Side-chain swaps in a minibinder against inosine/xanthosine triphosphatase

The target was inosine/xanthosine triphosphatase.

Target sequence: MSKIIVASANPAKISAVASAFSQAFPEQSFTVEGISVASEVRDQPLCADETLLGARNRVKNARKLQADADFYVGLEAGIDGGFTFAWMVIENHKQRGEARSASLPLPPIALEKIQQGIELGDVMDDMFNQQNVKQKGGAIAMLTNHTLSRSSVYQQALILALIPFMNEQWFPCR

Starting binder sequence: QNHLAFDKDEYFEMIRELYKDLGFAEEFDSEEEFEKFLNSFRIQLKHLKSEDEAEEFFEQLKKEASEDGFGDDSSSQ

Backbone model:
Amino acid sequence: MSKIIVASANPAKISAVASAFSQAFPEQSFTVEGISVASEVRDQPLCADETLLGARNRVKNARKLQADADFYVGLEAGIDGGFTFAWMVIENHKQRGEARSASLPLPPIALEKIQQGIELGDVMDDMFNQQNVKQKGGAIAMLTNHTLSRSSVYQQALILALIPFMNEQWFPCR
Amino acid sequence: QNHLAFDKDEYFEMIRELYKDLGFAEEFDSEEEFEKFLNSFRIQLKHLKSEDEAEEFFEQLKKEASEDGFGDDSSSQ
Repeated sequence: MSKIIVASANPAKISAVASAFSQAFPEQSFTVEGISVASEVRDQPLCADETLLGARNRVKNARKLQADADFYVGLEAGIDGGFTFAWMVIENHKQRGEARSASLPLPPIALEKIQQGIELGDVMDDMFNQQNVKQKGGAIAMLTNHTLSRSSVYQQALILALIPFMNEQWFPCR
Repeated sequence: QNHLAFDKDEYFEMIRELYKDLGFAEEFDSEEEFEKFLNSFRIQLKHLKSEDEAEEFFEQLKKEASEDGFGDDSSSQ
């Protein structure tokens, strides 16, 4: 049974990782555990390079905290050029897979508030005049009128990050 | 300034209640799986040297548990 460490204490991210691995490797069994680690970047990264560094740092720091896992997964959301998205970083002992999620355009008023230091979740609560936007699937669900879900967007990006592990013959080790 | 006096078990219980209040206990298959998830925080608490560090750790967990970059899926509050 392979051990996966998710570099996040957020149960929704841990669940998305478990789902992505199960779909990509349906004949394997995994244990999935989350741990809280620092990203060593801003809480809300403001460009794609900073977001990727955050996800990579979470993997590095998770490995330092628990060195005995088969896989380490880092997820970091950020904002770049008026869009919000996440980087996914997955490593085993010899290989790294990385993928960027779909990007969501943010309304100009949301970007203005974010530049003032207000977090995206709080901006969404204010814009939709509801106290529980976070429970309704967040920005993805609300901005798409529930046409897309956060779970499916996370899972898609994680499966894409698994491509090098599903196709080892075409992805040389780093 | 109670550098050596903070109660690690008390902070662990605060963490359990945080995740319960956010609604995550219901997302696990059993109480045993939820407690298994929580158990990793005992290890991290052991590394902390002061109540100030414990408070910072707890505040980081509150933020991380209630936030993702797509507008968070945490419980209310």

All structures and effects on binding described here were computed, and none was measured.

Trial 1 made F37W in binder helix 2, where the phenylalanine rested against target P11 and I14. The swap was predicted to weaken binding, and the starting design remained the current lead. The variant could not be placed reliably on the target, perhaps because the larger indole did not fit this hydrophobic patch.

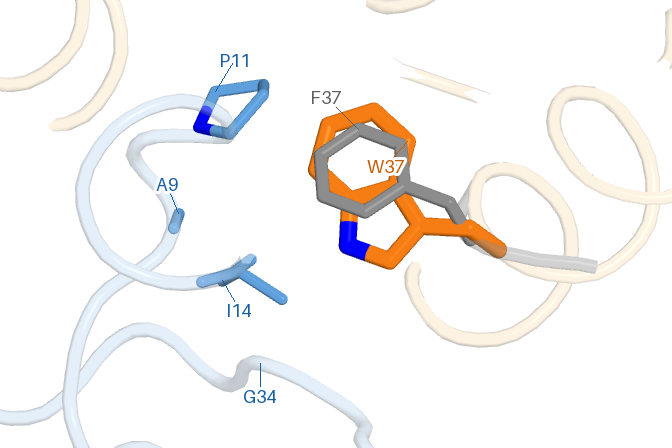
F37W overlaid on the earlier pose near target A9, P11, I14 and G34, with the old side chain gray, the new one orange and target residues blue. Only one of the repeated predictions is pictured each time, with dashes for its possible hydrogen bonds; the description keeps to bonds found in a majority of the models.

Trial 2 reversed a charge with K46E, at a helix 2 position that had no consistent contact with the target. The predicted outcome was essentially no change, and the swap was not kept. The glutamate found no partner either, which probably explains why the charge mattered little.

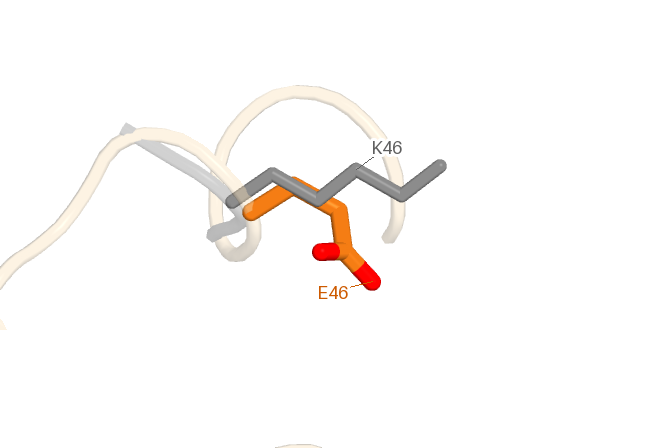
K46E, with the old binder overlaid on the new pose and no target residue near enough to draw.

Trial 3 made Q44L in helix 2, replacing a glutamine that grazed target I35 and S36. In models of the complex, the variant bound less favorably than the current lead and was dropped. No dependable pose emerged, but leucine cannot form side-chain hydrogen bonds and may have suited the polar groups of this stretch less well.

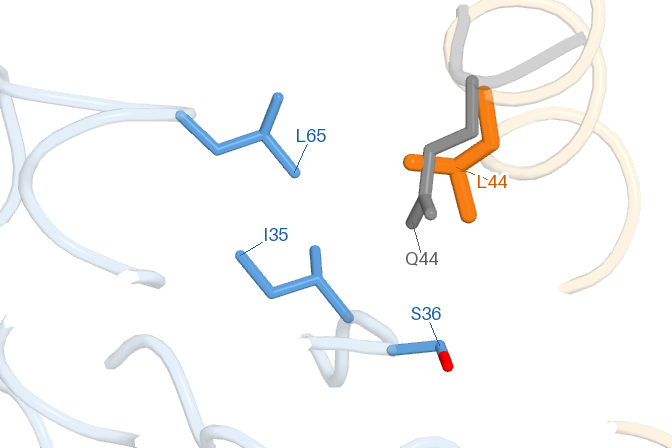
Q44L overlaid on the earlier pose near target I35, S36 and L65.

Trial 4 made F24H in a binder loop, where the phenylalanine lay against target P11. The variant was predicted to bind more tightly and became the current lead. Histidine kept the contact with P11. A smaller, more polar ring may suit this position, although the contacts alone did not explain the gain.

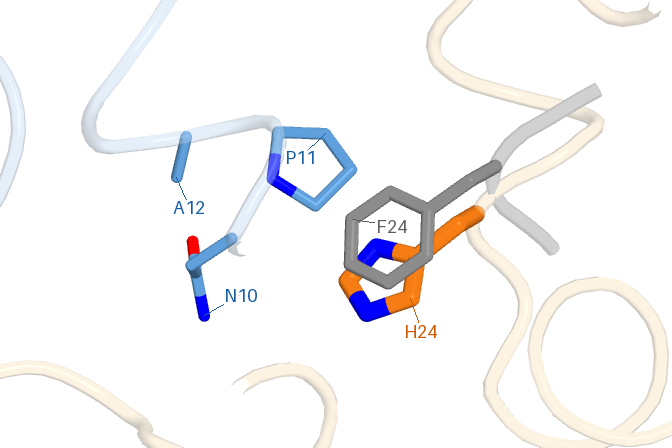
F24H with target N10, P11 and A12.

Trial 5 made D73S in the binder's C-terminal loop, where the aspartate had no regular target partner. The swap left predicted binding about as it was and was not retained. Serine brushed target K134, and binder E64 gained a hydrogen bond to the backbone of target V37, apparently to little effect.

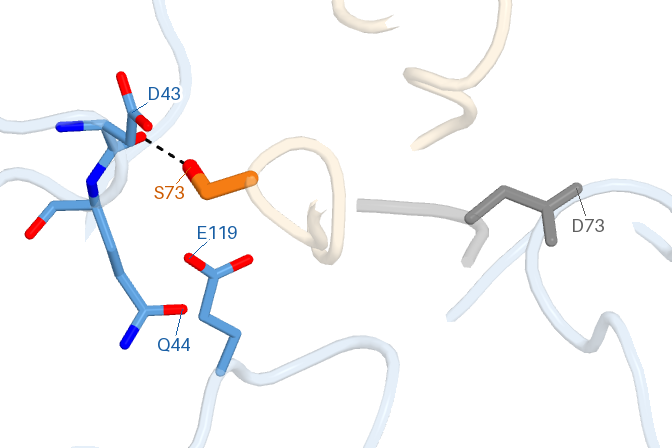
D73S near target D43, Q44 and E119, with the old binder overlaid on the new pose.

Trial 6 applied Q44L to the design carrying H24, in which the glutamine lightly touched target I35, S36 and L65. The predicted outcome was a large loss, and the swap was discarded. Again the variant had no reliable pose, suggesting that the polar amide was useful despite its hydrophobic neighbors.

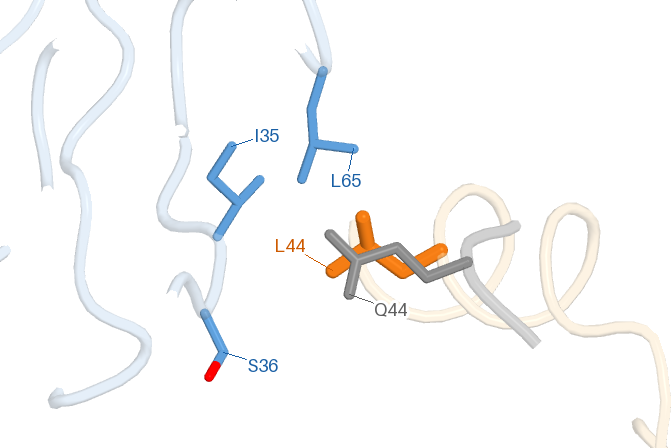
Q44L with target I35, S36 and L65.

Trial 7 made I43R in helix 2, replacing an isoleucine with no lasting target contact. The modelled variant bound more favorably than the current lead and replaced it. Arginine formed a salt bridge with target E33, while binder S40 gained a hydrogen bond to the backbone of target G34 and binder Q44 settled against target I35. The long, positive side chain probably helped secure the helix along this target strand.

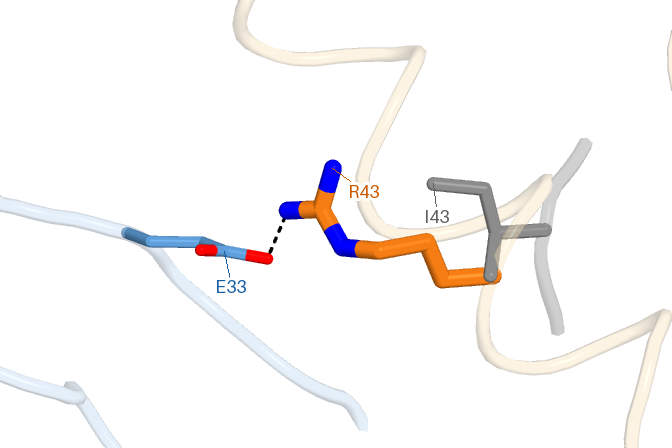
I43R with target E33.

Trial 8 returned to D73S, with the loop aspartate still making no sustained contact. Predicted binding was on par with the current lead, which was retained. Serine skimmed target G121 and D122, and the hydrogen bond from binder S40 to target G34 was lost. These changes appeared either minor or offsetting.

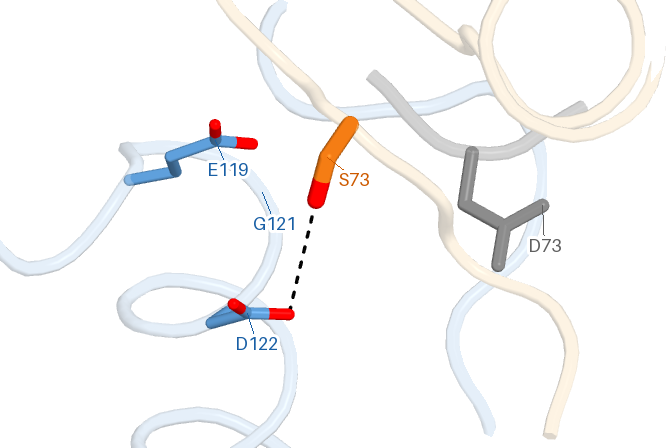
D73S near target E119, G121 and D122, with the old binder overlaid on the new pose.

Trial 9 made E64D in helix 3. The glutamate packed against target A9 and S36 and hydrogen-bonded to S36 and the A9 backbone, while its own backbone bonded to target N10. The swap did little to predicted binding and was not kept. Aspartate lost the hydrogen bond to A9, kept the other contacts and formed a salt bridge with target R58. Nearby, binder Q60 engaged target S36, binder Q44 moved its hydrogen bond from target S36 to G34, and binder S40 lost its bond to G34. The network seemed able to rearrange around a shorter acid.

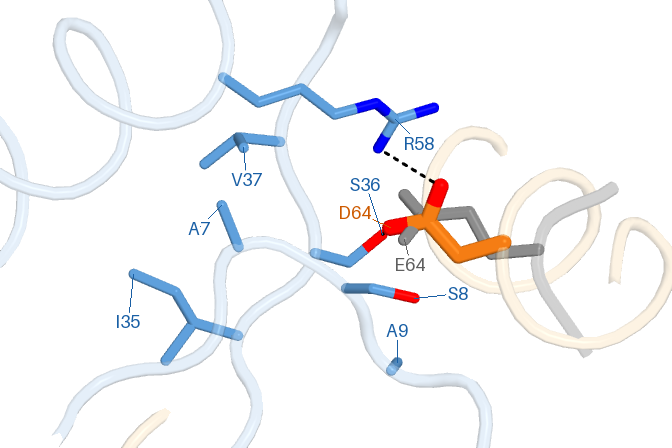
E64D with target A7, S8, A9, I35, S36, V37 and R58.

Trial 10 made E27M in a binder loop, where the glutamate only just reached target P11 and A12. The predicted outcome was an improvement, and the swap was carried forward. Methionine packed against both residues, the pose shifted, and binder D72 lost its contact with target G138. A flexible hydrophobic chain plausibly covered this nonpolar surface better than a carboxylate, which is costly to remove from water.

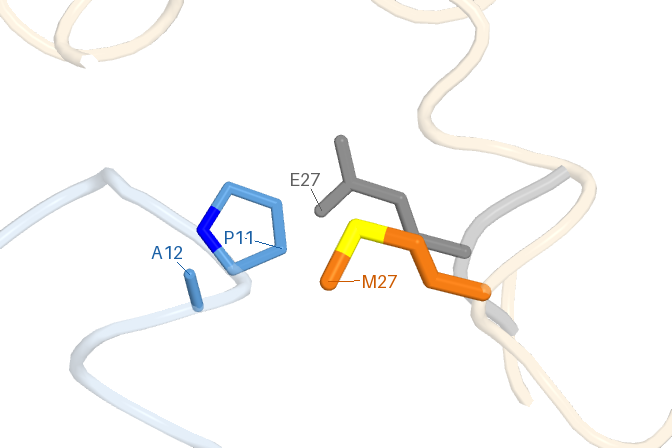
E27M with target P11 and A12.

Trial 11 combined F37M+S40E+F57L. In helix 2, F37 sat against target P11 and I14, while S40 touched target E33 and hydrogen-bonded to the G34 backbone; in helix 3, F57 lay against target S36. The variant was modelled to bind far less favorably than the current lead and was dropped. It had no trustworthy pose. Loss of aromatic packing or repulsion between binder E40 and target E33 could have contributed, but the swaps were not tested separately.

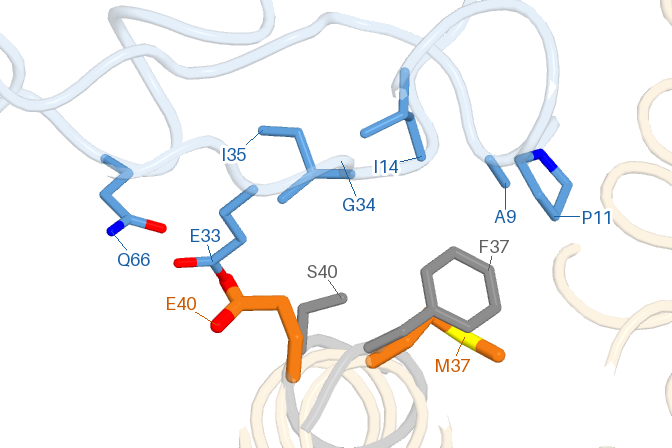
F37M+S40E overlaid on the earlier pose near target A9, P11, I14, E33, G34, I35 and Q66.

Trial 12 made Y19H in helix 1, where the tyrosine hydrogen-bonded to the backbone of target A9 and leaned on P11. Predicted binding roughly matched the current lead, and tyrosine was retained. Histidine made only glancing contact with these residues. In a shifted pose, binder F41 met target I35 and binder L61 met target A9 and S36, while binder D68 left target G138. The new packing may have compensated for what was lost.

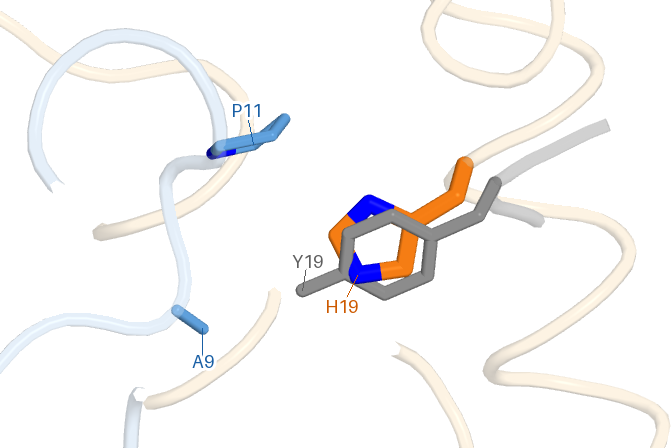
Y19H with target A9 and P11.

Trial 13 tested D73S in the design carrying M27, where the aspartate again lacked a stable partner. The swap had no clear effect on predicted binding and was set aside. The pose shifted and serine grazed target G121 and D125. Its changing neighbors from trial to trial suggested a loosely held stretch of loop.

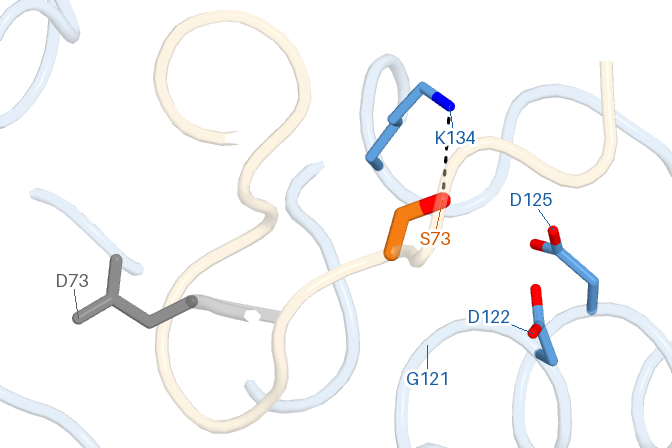
D73S near target G121, D122, D125 and K134, with the old binder overlaid on the new pose.

Trial 14 combined S40P+D72G+S76A. In helix 2, S40 contacted target E33 and the G34 backbone; in the C-terminal loop, D72 packed against target G121 and S76 brushed target D122. The computed outcome was a gain in binding, and all three swaps entered the current lead. P40 stayed against E33 without the hydrogen bond to G34, G72 lightly touched target L120, G121 and M124, and A76 had no persistent contact. Removing a negative charge near target D122 might have helped, but the contacts gave no clear explanation and no single swap could be credited.

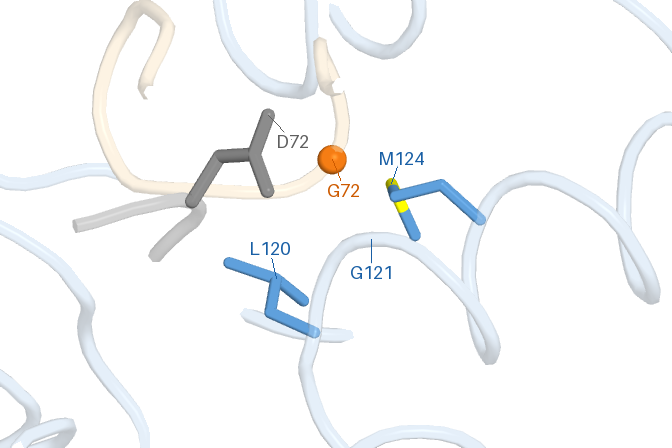
D72G near target L120, G121 and M124, with the old binder overlaid on the new pose.

Trial 15 made D73N, with the loop aspartate now in marginal contact with target K134. In the modelled complex, the variant bound about as favorably as the current lead and was not adopted. Asparagine held no regular contact, consistent with this position contributing little.

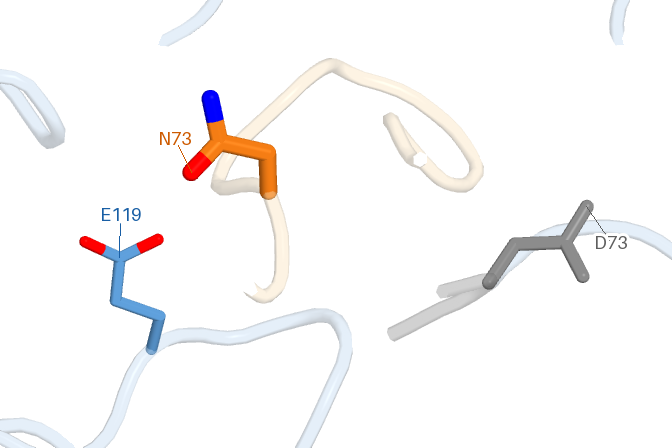
D73N near target E119, with the old binder overlaid on the new pose.

Trial 16 made E67S in the loop after helix 3. The glutamate formed a salt bridge with target K13, and its backbone hydrogen-bonded to target N10. Predicted binding was comparable to the current lead, so the swap was not kept. Serine only skimmed N10. Binder D68 gained packing against target Y154, and the backbones of binder F70 and G71 gained hydrogen bonds to target A139 and Q135, respectively, although F70 lost contact with target L104. These adjustments may have offset the missing salt bridge.

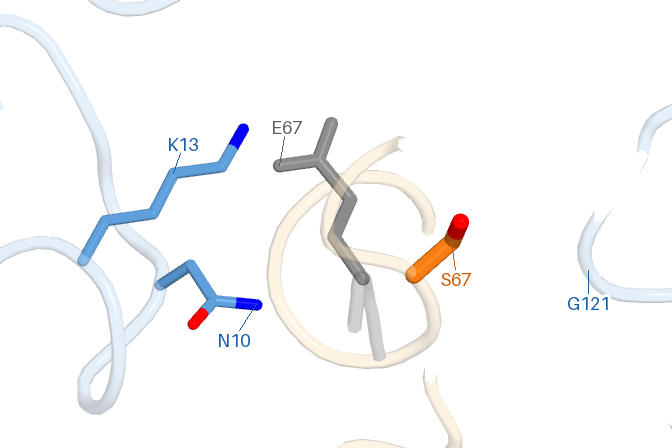
E67S with target N10, K13 and G121.

Trial 17 made F37Y, adding a hydroxyl to the helix 2 ring that rested on target P11 and I14. The swap was predicted to weaken binding greatly and was rejected. Tyrosine kept both contacts, while the pose shifted and binder F41 came against target G34. The contacts did not account for the loss; one possibility is that the site, as with tryptophan, poorly accommodated a larger, more polar ring.

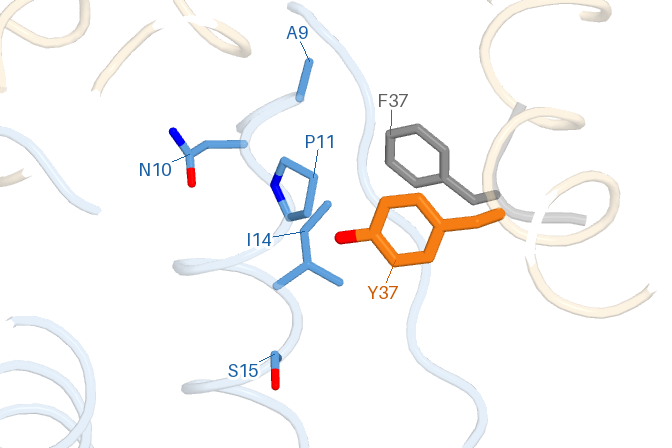
F37Y with target A9, N10, P11, I14 and S15.

Trial 18 made E64W in helix 3, where the glutamate had hydrogen bonds with target A9, N10 and S36 and a salt bridge with target R58. The predicted outcome was a large loss, and the current lead stood. No reliable pose was obtained. Unlike aspartate, the bulky, uncharged indole probably could neither fit the site nor sustain its polar network.

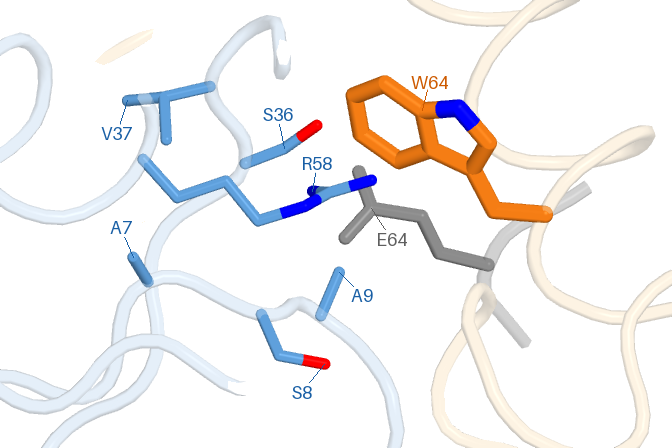
E64W overlaid on the earlier pose near target A7, S8, A9, S36, V37 and R58.

The best design overall came from trial 14 and carried F24H+E27M+S40P+I43R+D72G+S76A. It was predicted to bind far better than the starting design, and its interface was modelled with confidence.

Final binder sequence: QNHLAFDKDEYFEMIRELYKDLGHAEMFDSEEEFEKFLNPFRRQLKHLKSEDEAEEFFEQLKKEASEDGFGGDSSAQ

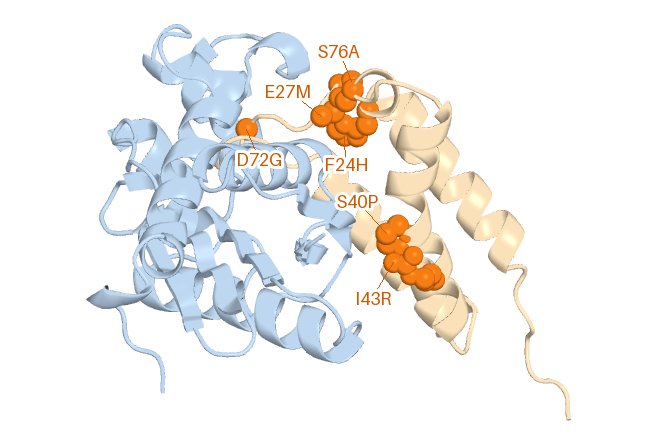
The final complex, with the target pale blue, the binder pale orange and side chains that differ from the start as orange spheres.

The predictions favored a binder that surrounded target P11 with Y19, H24, M27 and F37. Binder position 37, which also covered target I14, did best as phenylalanine. Histidine outperformed phenylalanine at 24, a hydrophobic chain outperformed an acid at 27, and position 19 accepted tyrosine or histidine. Along target E33 to S36, the models favored a positive side chain at binder position 43 and a hydrogen-bonding glutamine at 44. Binder position 64 called for an acid, of either length, facing target S36 and R58. The modelled interface also included binder F41 against target A9 and I35, binder K63 paired with target D43, and binder F70 in a largely hydrophobic pocket including target F85, L104, I140 and Y154, although these positions were never varied.

The predictions argued against tryptophan or tyrosine at binder position 37, leucine at 44, tryptophan at 64 and the combination F37M+S40E+F57L. They supported S40P+D72G+S76A only as a group, and showed little to gain from the swaps tried at positions 46, 67 and 73.